Nanobody mutations against an archaeal Endonuclease V

The target is Endonuclease V from an unclassified Candidatus Bathyarchaeota; the sequence may cover just one domain.

Target sequence: MRVRTVKREIRVLGLTKVHIGRRRDVLGVVYRGGLFMDGVLYFRGDDVEAYGLPGLIRRSRHYPQLRVVVCRAEDGFDCRRLWNETGIPVILLNPDGSFEAYGIEEQVASRVLKVASKTFPEPEALKVALKLRNALEEMFKSR

Starting nanobody (VHH): QVQLQESGGGLVQPGGSLRLSCAASGTDLSLHIVGWYRQAPGKERELVASIMPDGITNYAESVEGRFTISRDNVKNTLYLQMNSLKPEDTAMYYCRDLALDSWGQGTQVTVSS

This is the structural model for those sequences.
């Protein structure tokens, strides 16, 4: 069978960038489908520059269990490089609700988004990452 | 020391098939994300297939439906079955254990009429 079944608890990494002054950090949230959070990954901007984001993901404790990375187009991640260097498929969400997929067939990517989202098409991993990002950025601005 | 040895490459006509093998020692391929890369002349290495510790497989769009990655955990060997080969599949093929960032020596696949 060419089309695989997508597990309800598929491990999804939602990535976003966090701007704190001149720093451009990367925040990741690991979710089991759309059900509950497994963890948070936080990478400082200078580490991202020194080691590369794919390398930091590969060294994280979640790496062997991750099945998909989800990013927004607005954040400007290099999704082909992420697939190439991590071996994990990447789904890039566009603002209009469409998506692009790297390392995964489009129909399977659509099923992943459906499983991972309480409100389609935004996966819970990404929604929570954005909420955490907003809170962090507000904390540094409001003082 | 981690050692990865690719084999199975060769010259084949368009539409033909090849099966690549990657024998590993010094690492347990079943515990890591592992994959097959290829590098055509003048191009960057690109990941064409990966397999996860739980057996889930993923493919680049350019090879989807034609290539199959698999792993034999007893032999600690990674395979790439390549069907319906096209001239654009001509490249040096490498296996890689992404957890250890280890590469094999590569095996040449040439698809030519």
């Amino acid at each position: 069978m060419r089309v695989r079944t997508v597990k309800r608890e598929i491990r999804v990494l939602g990535l976003t960038k966090v701007h704190i002054g001149r720093r451009r950090d990367v925040l990741g949230v690991v979710y089991r489908g759309g059900l509950f959070m497994d963890g948070v990954l936080y990478f400082r901007g200078d580490d991202v520059e020194a080691y590369g984001l794919p390398g930091l993901i590969r060294r994280s404790r979640h790496y062997p269990q991750l099945r998909v990375v989800v990013c927004r187009a607005e954040d400007g991640f290099d999704c082909r490089r992420l697939w190439n260097e991590t071996g994990i498929p990447v789904i890039l969400l566009n603002p209009d609700g469409s998506f692009e997929a790297y390392g995964i067939e489009e129909q399977v990517a659509s099923r992943v988004l459906k499983v991972a989202s309480k409100t389609f098409p935004e996966p819970e991993a990404l929604k929570v990452a954005l909420k955490l990002r907003n809170a962090l950025e507000e904390m540094f601005k409001s003082r | 020391q981690v050692q990865l040895q690719e084999s199975g490459g060769g010259l084949v006509q368009p539409g033909g098939s090849l099966r690549l093998s990657c024998a590993a020692s010094g690492t347990d391929l079943s515990l890591h994300i592992v994959g097959w890369y290829r590098q055509a002349p003048g191009k960057e290495r690109e990941l064409v297939a990966s397999i996860m510790p739980d057996g889930i497989t993923n493919y680049a769009e350019s090879v989807e439906g034609r290539f199959t990655i698999s792993r034999d955990n007893v032999k600690n060997t990674l395979y790439l079955q390549m069907n319906s080969l096209k001239p654009e599949d001509t490249a040096m093929y490498y296996c890689r254990d992404l957890a250890l960032d280890s590469w094999g020596q590569g095996t040449q696949v040439t698809v030519s009429s």

The site centres on the target's helical W83 to T86 and the following loop, G87 to P89, with R4, R58, Y63 and R67 around them. The nanobody's framework residues Y37, R45 and L47 hydrogen-bond to target N84, while CDR2 covers the loop and CDR3 reaches R58. Numbering is sequential along each chain and follows no antibody scheme. All structures and outcomes here are computed, not measured. Each candidate is built from and compared with the incumbent, the best design so far.

1. S50H+D54H ranks level with the starting design, which remains the incumbent. In CDR2, S50 hydrogen-bonds to the backbone of target G87, and D54 forms a salt bridge with target R67. With both histidines the nanobody docks differently, H50 resting on target L136 and H54 grazing L41 and Y42. The tie therefore says little about histidine in the original interface.

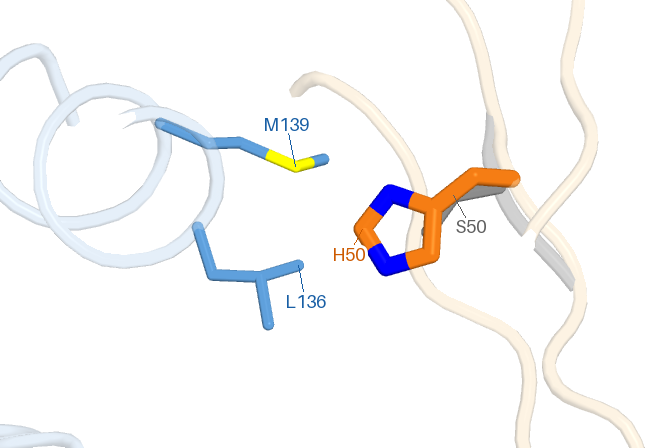
S50H near target L136 and M139, with the old binder laid onto the new pose; old side chain gray, new one orange, target residues blue. The close-ups each come from a single predicted structure, whose polar contacts are dashed; the text goes by what most predictions agree on, which may be fewer bonds.

2. Y59N is expected to reduce affinity sharply. Y59 in CDR2 only brushes target W83, G103 and I104, yet the asparagine version has no reliable docked position. Such light contacts do not explain the loss; the ring may instead support the nanobody's own structure.

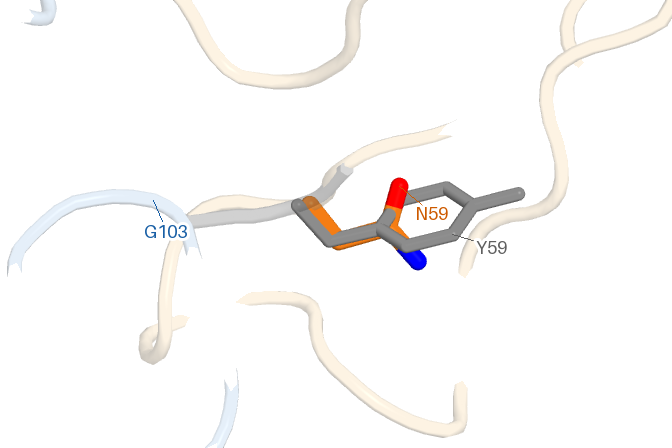
Y59N near target G103, overlaid on the incumbent's pose.

3. D54N+L98Y ranks worse. Position 54 gives up the charge that pairs with target R67. In CDR3, a larger ring replaces L98, which lies against target T86 and hydrogen-bonds through its backbone to R58. The new complex is too uncertain to interpret, and neither mutation can be blamed alone.

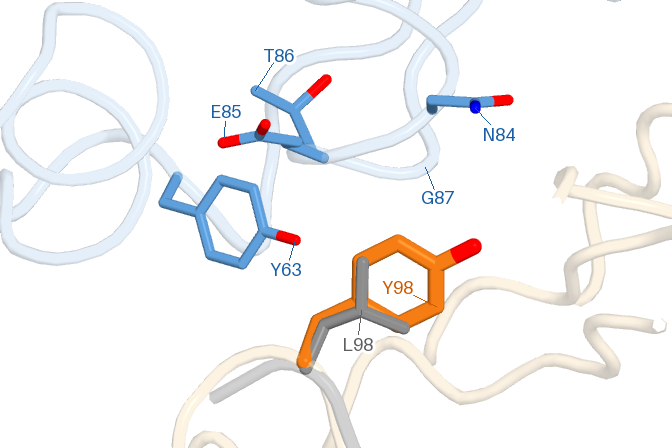
L98Y near target Y63 and N84 to G87, overlaid on the incumbent's pose.

4. M52F+A99T is expected to enhance affinity greatly, and both mutations are carried forward. M52 in CDR2 touches only target R67, whereas F52 also covers I88 and P89, a nonpolar patch suited to an aromatic ring. In CDR3, A99 has no stable contact and T99 just reaches target Y63. Elsewhere, binder E64 meets target E105 and binder R96 gains a salt bridge to E85, while binder N58 loses its hydrogen bond to R4. The wider packing is a plausible source of the gain, but the two mutations are not tested separately.

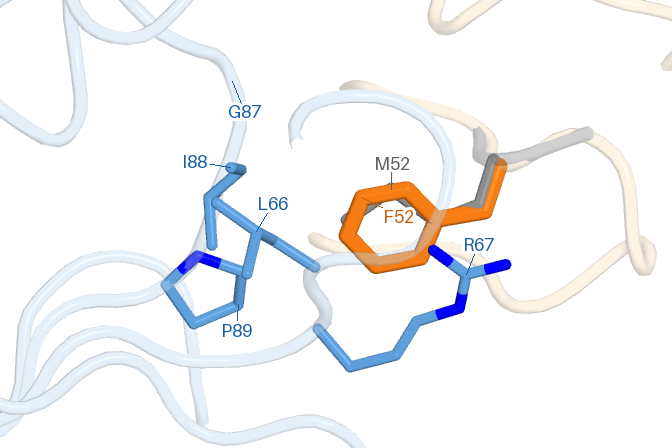
M52F beside target R67, I88 and P89.

5. D54W is far inferior by the score. A bulky, neutral indole replaces the carboxylate paired with target R67, and no dependable binding mode emerges. This single mutation suggests that the salt bridge matters, although the added bulk could also contribute.

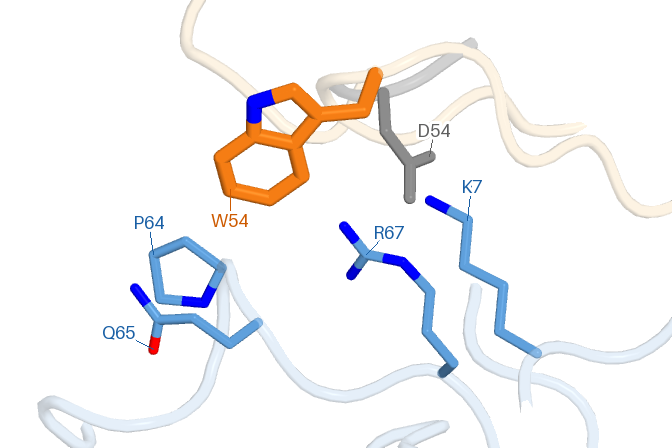
D54W near target P64, Q65 and R67, overlaid on the incumbent's pose.

6. R96Y is expected to hurt considerably. R96 in CDR3 sits near the like-charged target R58 and forms a salt bridge with E85. Tyrosine removes the repulsion, lying against R58 and hydrogen-bonding to it, but gives up the bridge. That trade looks reasonable, so the contacts do not fully explain so large a drop.

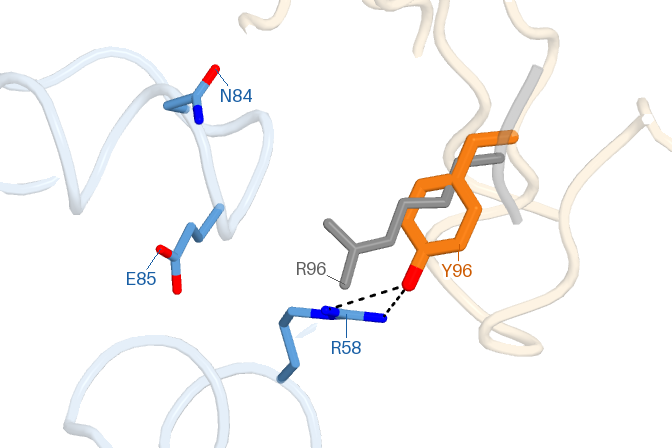
R96Y beside target R58, N84 and E85.

7. F52Y+T99I is inferior by the score. Y52 stays on target R67 but leaves I88 and P89 for L66, whose backbone it hydrogen-bonds. I99 settles against target Y63 and P64, where threonine made only a glancing contact with Y63. Binder I56 gains contact with R67, but binder R45 loses its backbone hydrogen bond to N84 and S50 its packing on G87. New peripheral contacts seem not to repay losses at the centre, though either mutation could be responsible.

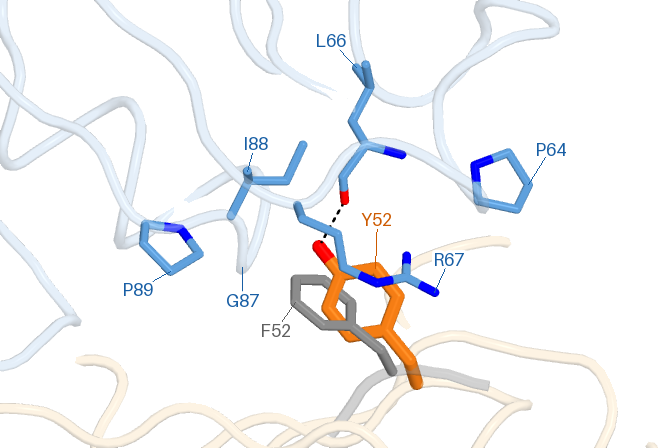
F52Y beside target L66, R67, I88 and P89.

8. S50I ranks much worse. Isoleucine still touches target G87, but its side chain cannot make serine's hydrogen bond to that backbone. Binder N58 bonds there instead and I56 reaches target R67, while binder F52 loses R67 and P89 and L98 loses T86. A branched, nonpolar residue here probably both removes a useful bond and disturbs the neighbouring packing.

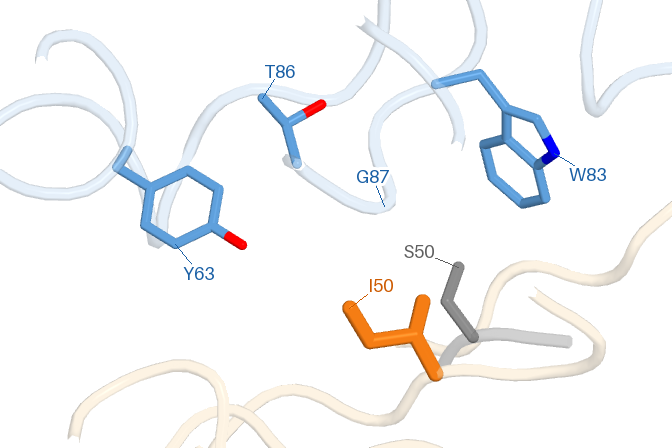
S50I beside target Y63, W83, T86 and G87.

9. With L98V, affinity is expected to fall steeply. Leucine rests on target T86, with its backbone bonded to R58; the valine candidate cannot be placed with confidence. Valine is shorter and branches closer to the backbone, so it may fail to reach T86 or may alter the shape of CDR3.

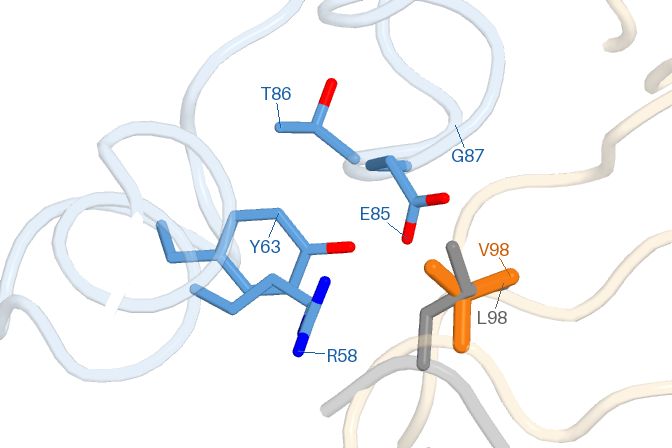
L98V near target R58, Y63 and T86.

10. T57N is expected to hurt. T57 in CDR2 has no persistent target contact in the incumbent, while N57 makes a backbone hydrogen bond to target R4. That gain does not account for the result. Threonine may be better at maintaining the local strand conformation.

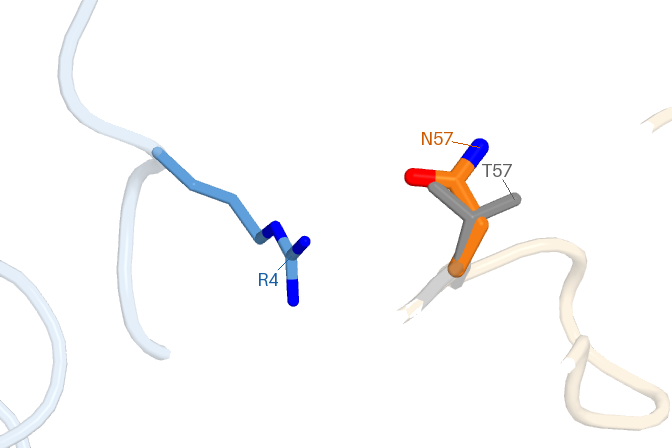
T57N beside target R4.

11. S50Q is superior by the score, and this candidate becomes the incumbent. Glutamine keeps both the packing on target G87 and the hydrogen bond to its backbone, and adds contact with W83. The longer side chain apparently reaches the indole while still offering a polar group to the loop. The salt bridge from binder R96 to target E85 disappears, which suggests that it is dispensable here.

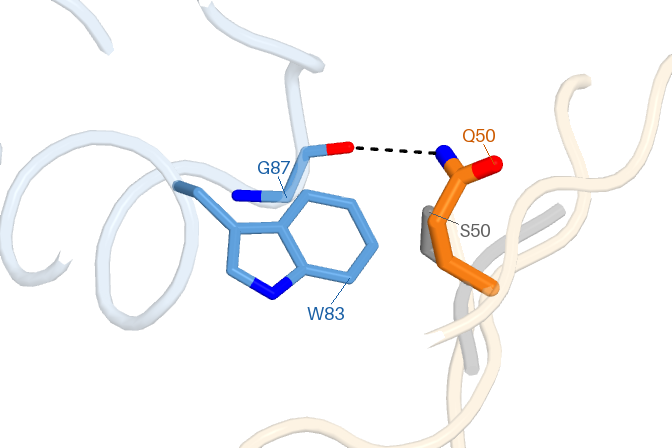
S50Q beside target W83 and G87.

12. F52D is expected to reduce affinity. Aspartate stays against target R67 and adds a salt bridge to it, but loses phenylalanine's contacts with I88 and P89. Since binder D54 already pairs with R67, another acid is probably worth less than covering the nonpolar patch.

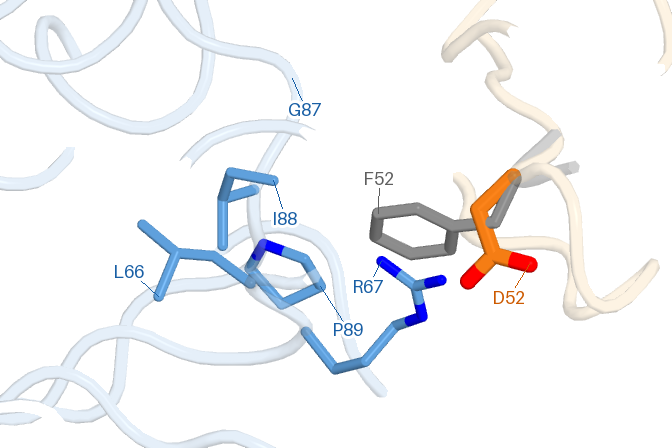
F52D beside target R67, I88 and P89.

13. L98F ranks far below the incumbent. Where leucine sits against target T86, phenylalanine only skims R58, Y63, E85 and T86, and binder E64 loses contact with target E105. The rigid ring seems to fit poorly despite being similarly hydrophobic.

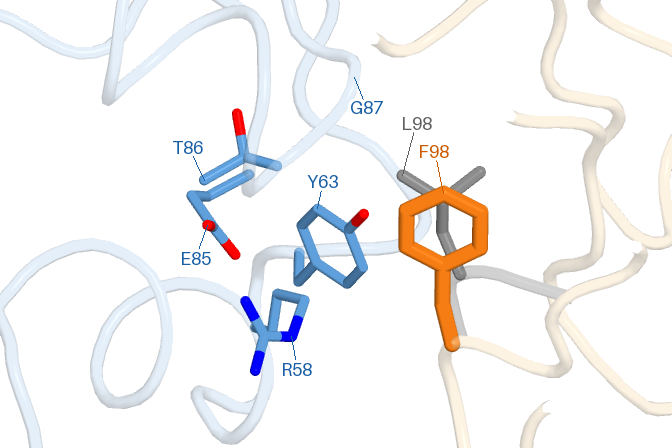
L98F beside target R58, Y63, E85 and T86.

14. Q50H+D54Q is markedly inferior by the score. It replaces the glutamine that engages target W83 and G87 and neutralises the partner of target R67. The predicted arrangement is unreliable, so no new contacts can be assigned. Losing the charge is a plausible cause, but the histidine may contribute too.

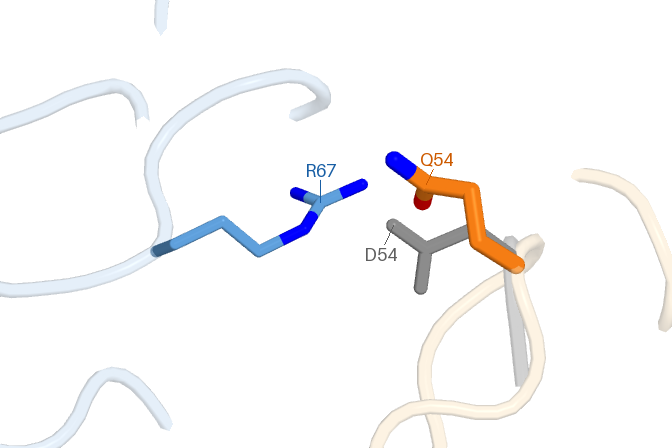
D54Q near target R67, overlaid on the incumbent's pose.

15. G55D+L98F is expected to hurt substantially. Neither glycine nor aspartate at CDR2 position 55 makes a lasting target contact. This time F98 lies against target Y63, T86 and G87, compared with T86 alone for leucine, and binder E64 again loses E105. L98F carries a large penalty by itself, so it may account for this result; the effect of G55D is unresolved.

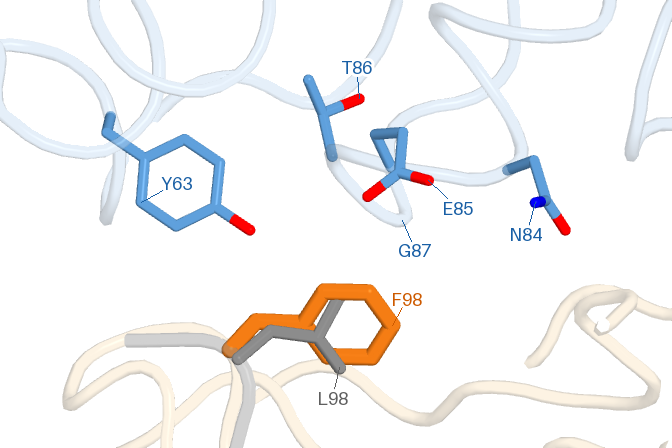
L98F beside target Y63, T86 and G87.

The best design overall is M52F+A99T+S50Q. It ranks far better than the start, and its interface is predicted with confidence.

Final sequence: QVQLQESGGGLVQPGGSLRLSCAASGTDLSLHIVGWYRQAPGKERELVAQIFPDGITNYAESVEGRFTISRDNVKNTLYLQMNSLKPEDTAMYYCRDLTLDSWGQGTQVTVSS

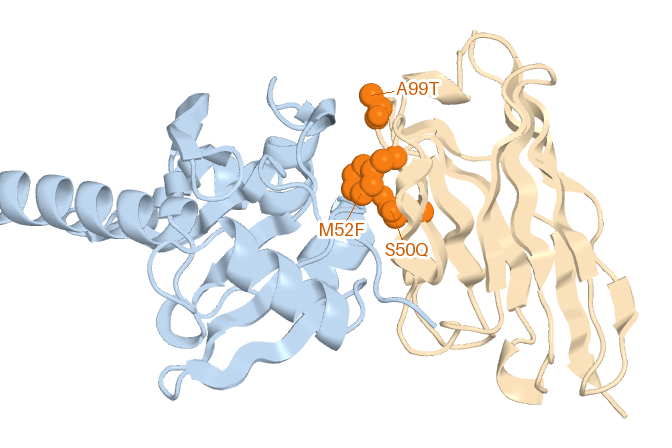
The final complex, with the target pale blue, the binder pale orange and the side chains of Q50, F52 and T99 as orange spheres.

The predictions favor a binder that closely covers the target from W83 to P89. Framework residues Y37, R45 and L47 hold target N84, N58 lies on W83 and P89, and D101 pairs with target R58, although none of these binder positions is varied here. In CDR2, the preferred residues are a long, polar glutamine at 50 for target W83 and the G87 backbone, a nonpolar phenylalanine ring at 52 for R67, I88 and P89, and an acidic aspartate at 54 for R67. In CDR3, leucine at 98 suits target T86 better than a shorter or aromatic side chain.

The predictions also favor keeping binder T57, Y59 and R96, whose value is not evident from their contacts. They argue against a branched, nonpolar residue at 50, against removing the charge at 54 in this pose, and against trading the packing at 52 for an extra hydrogen bond or salt bridge.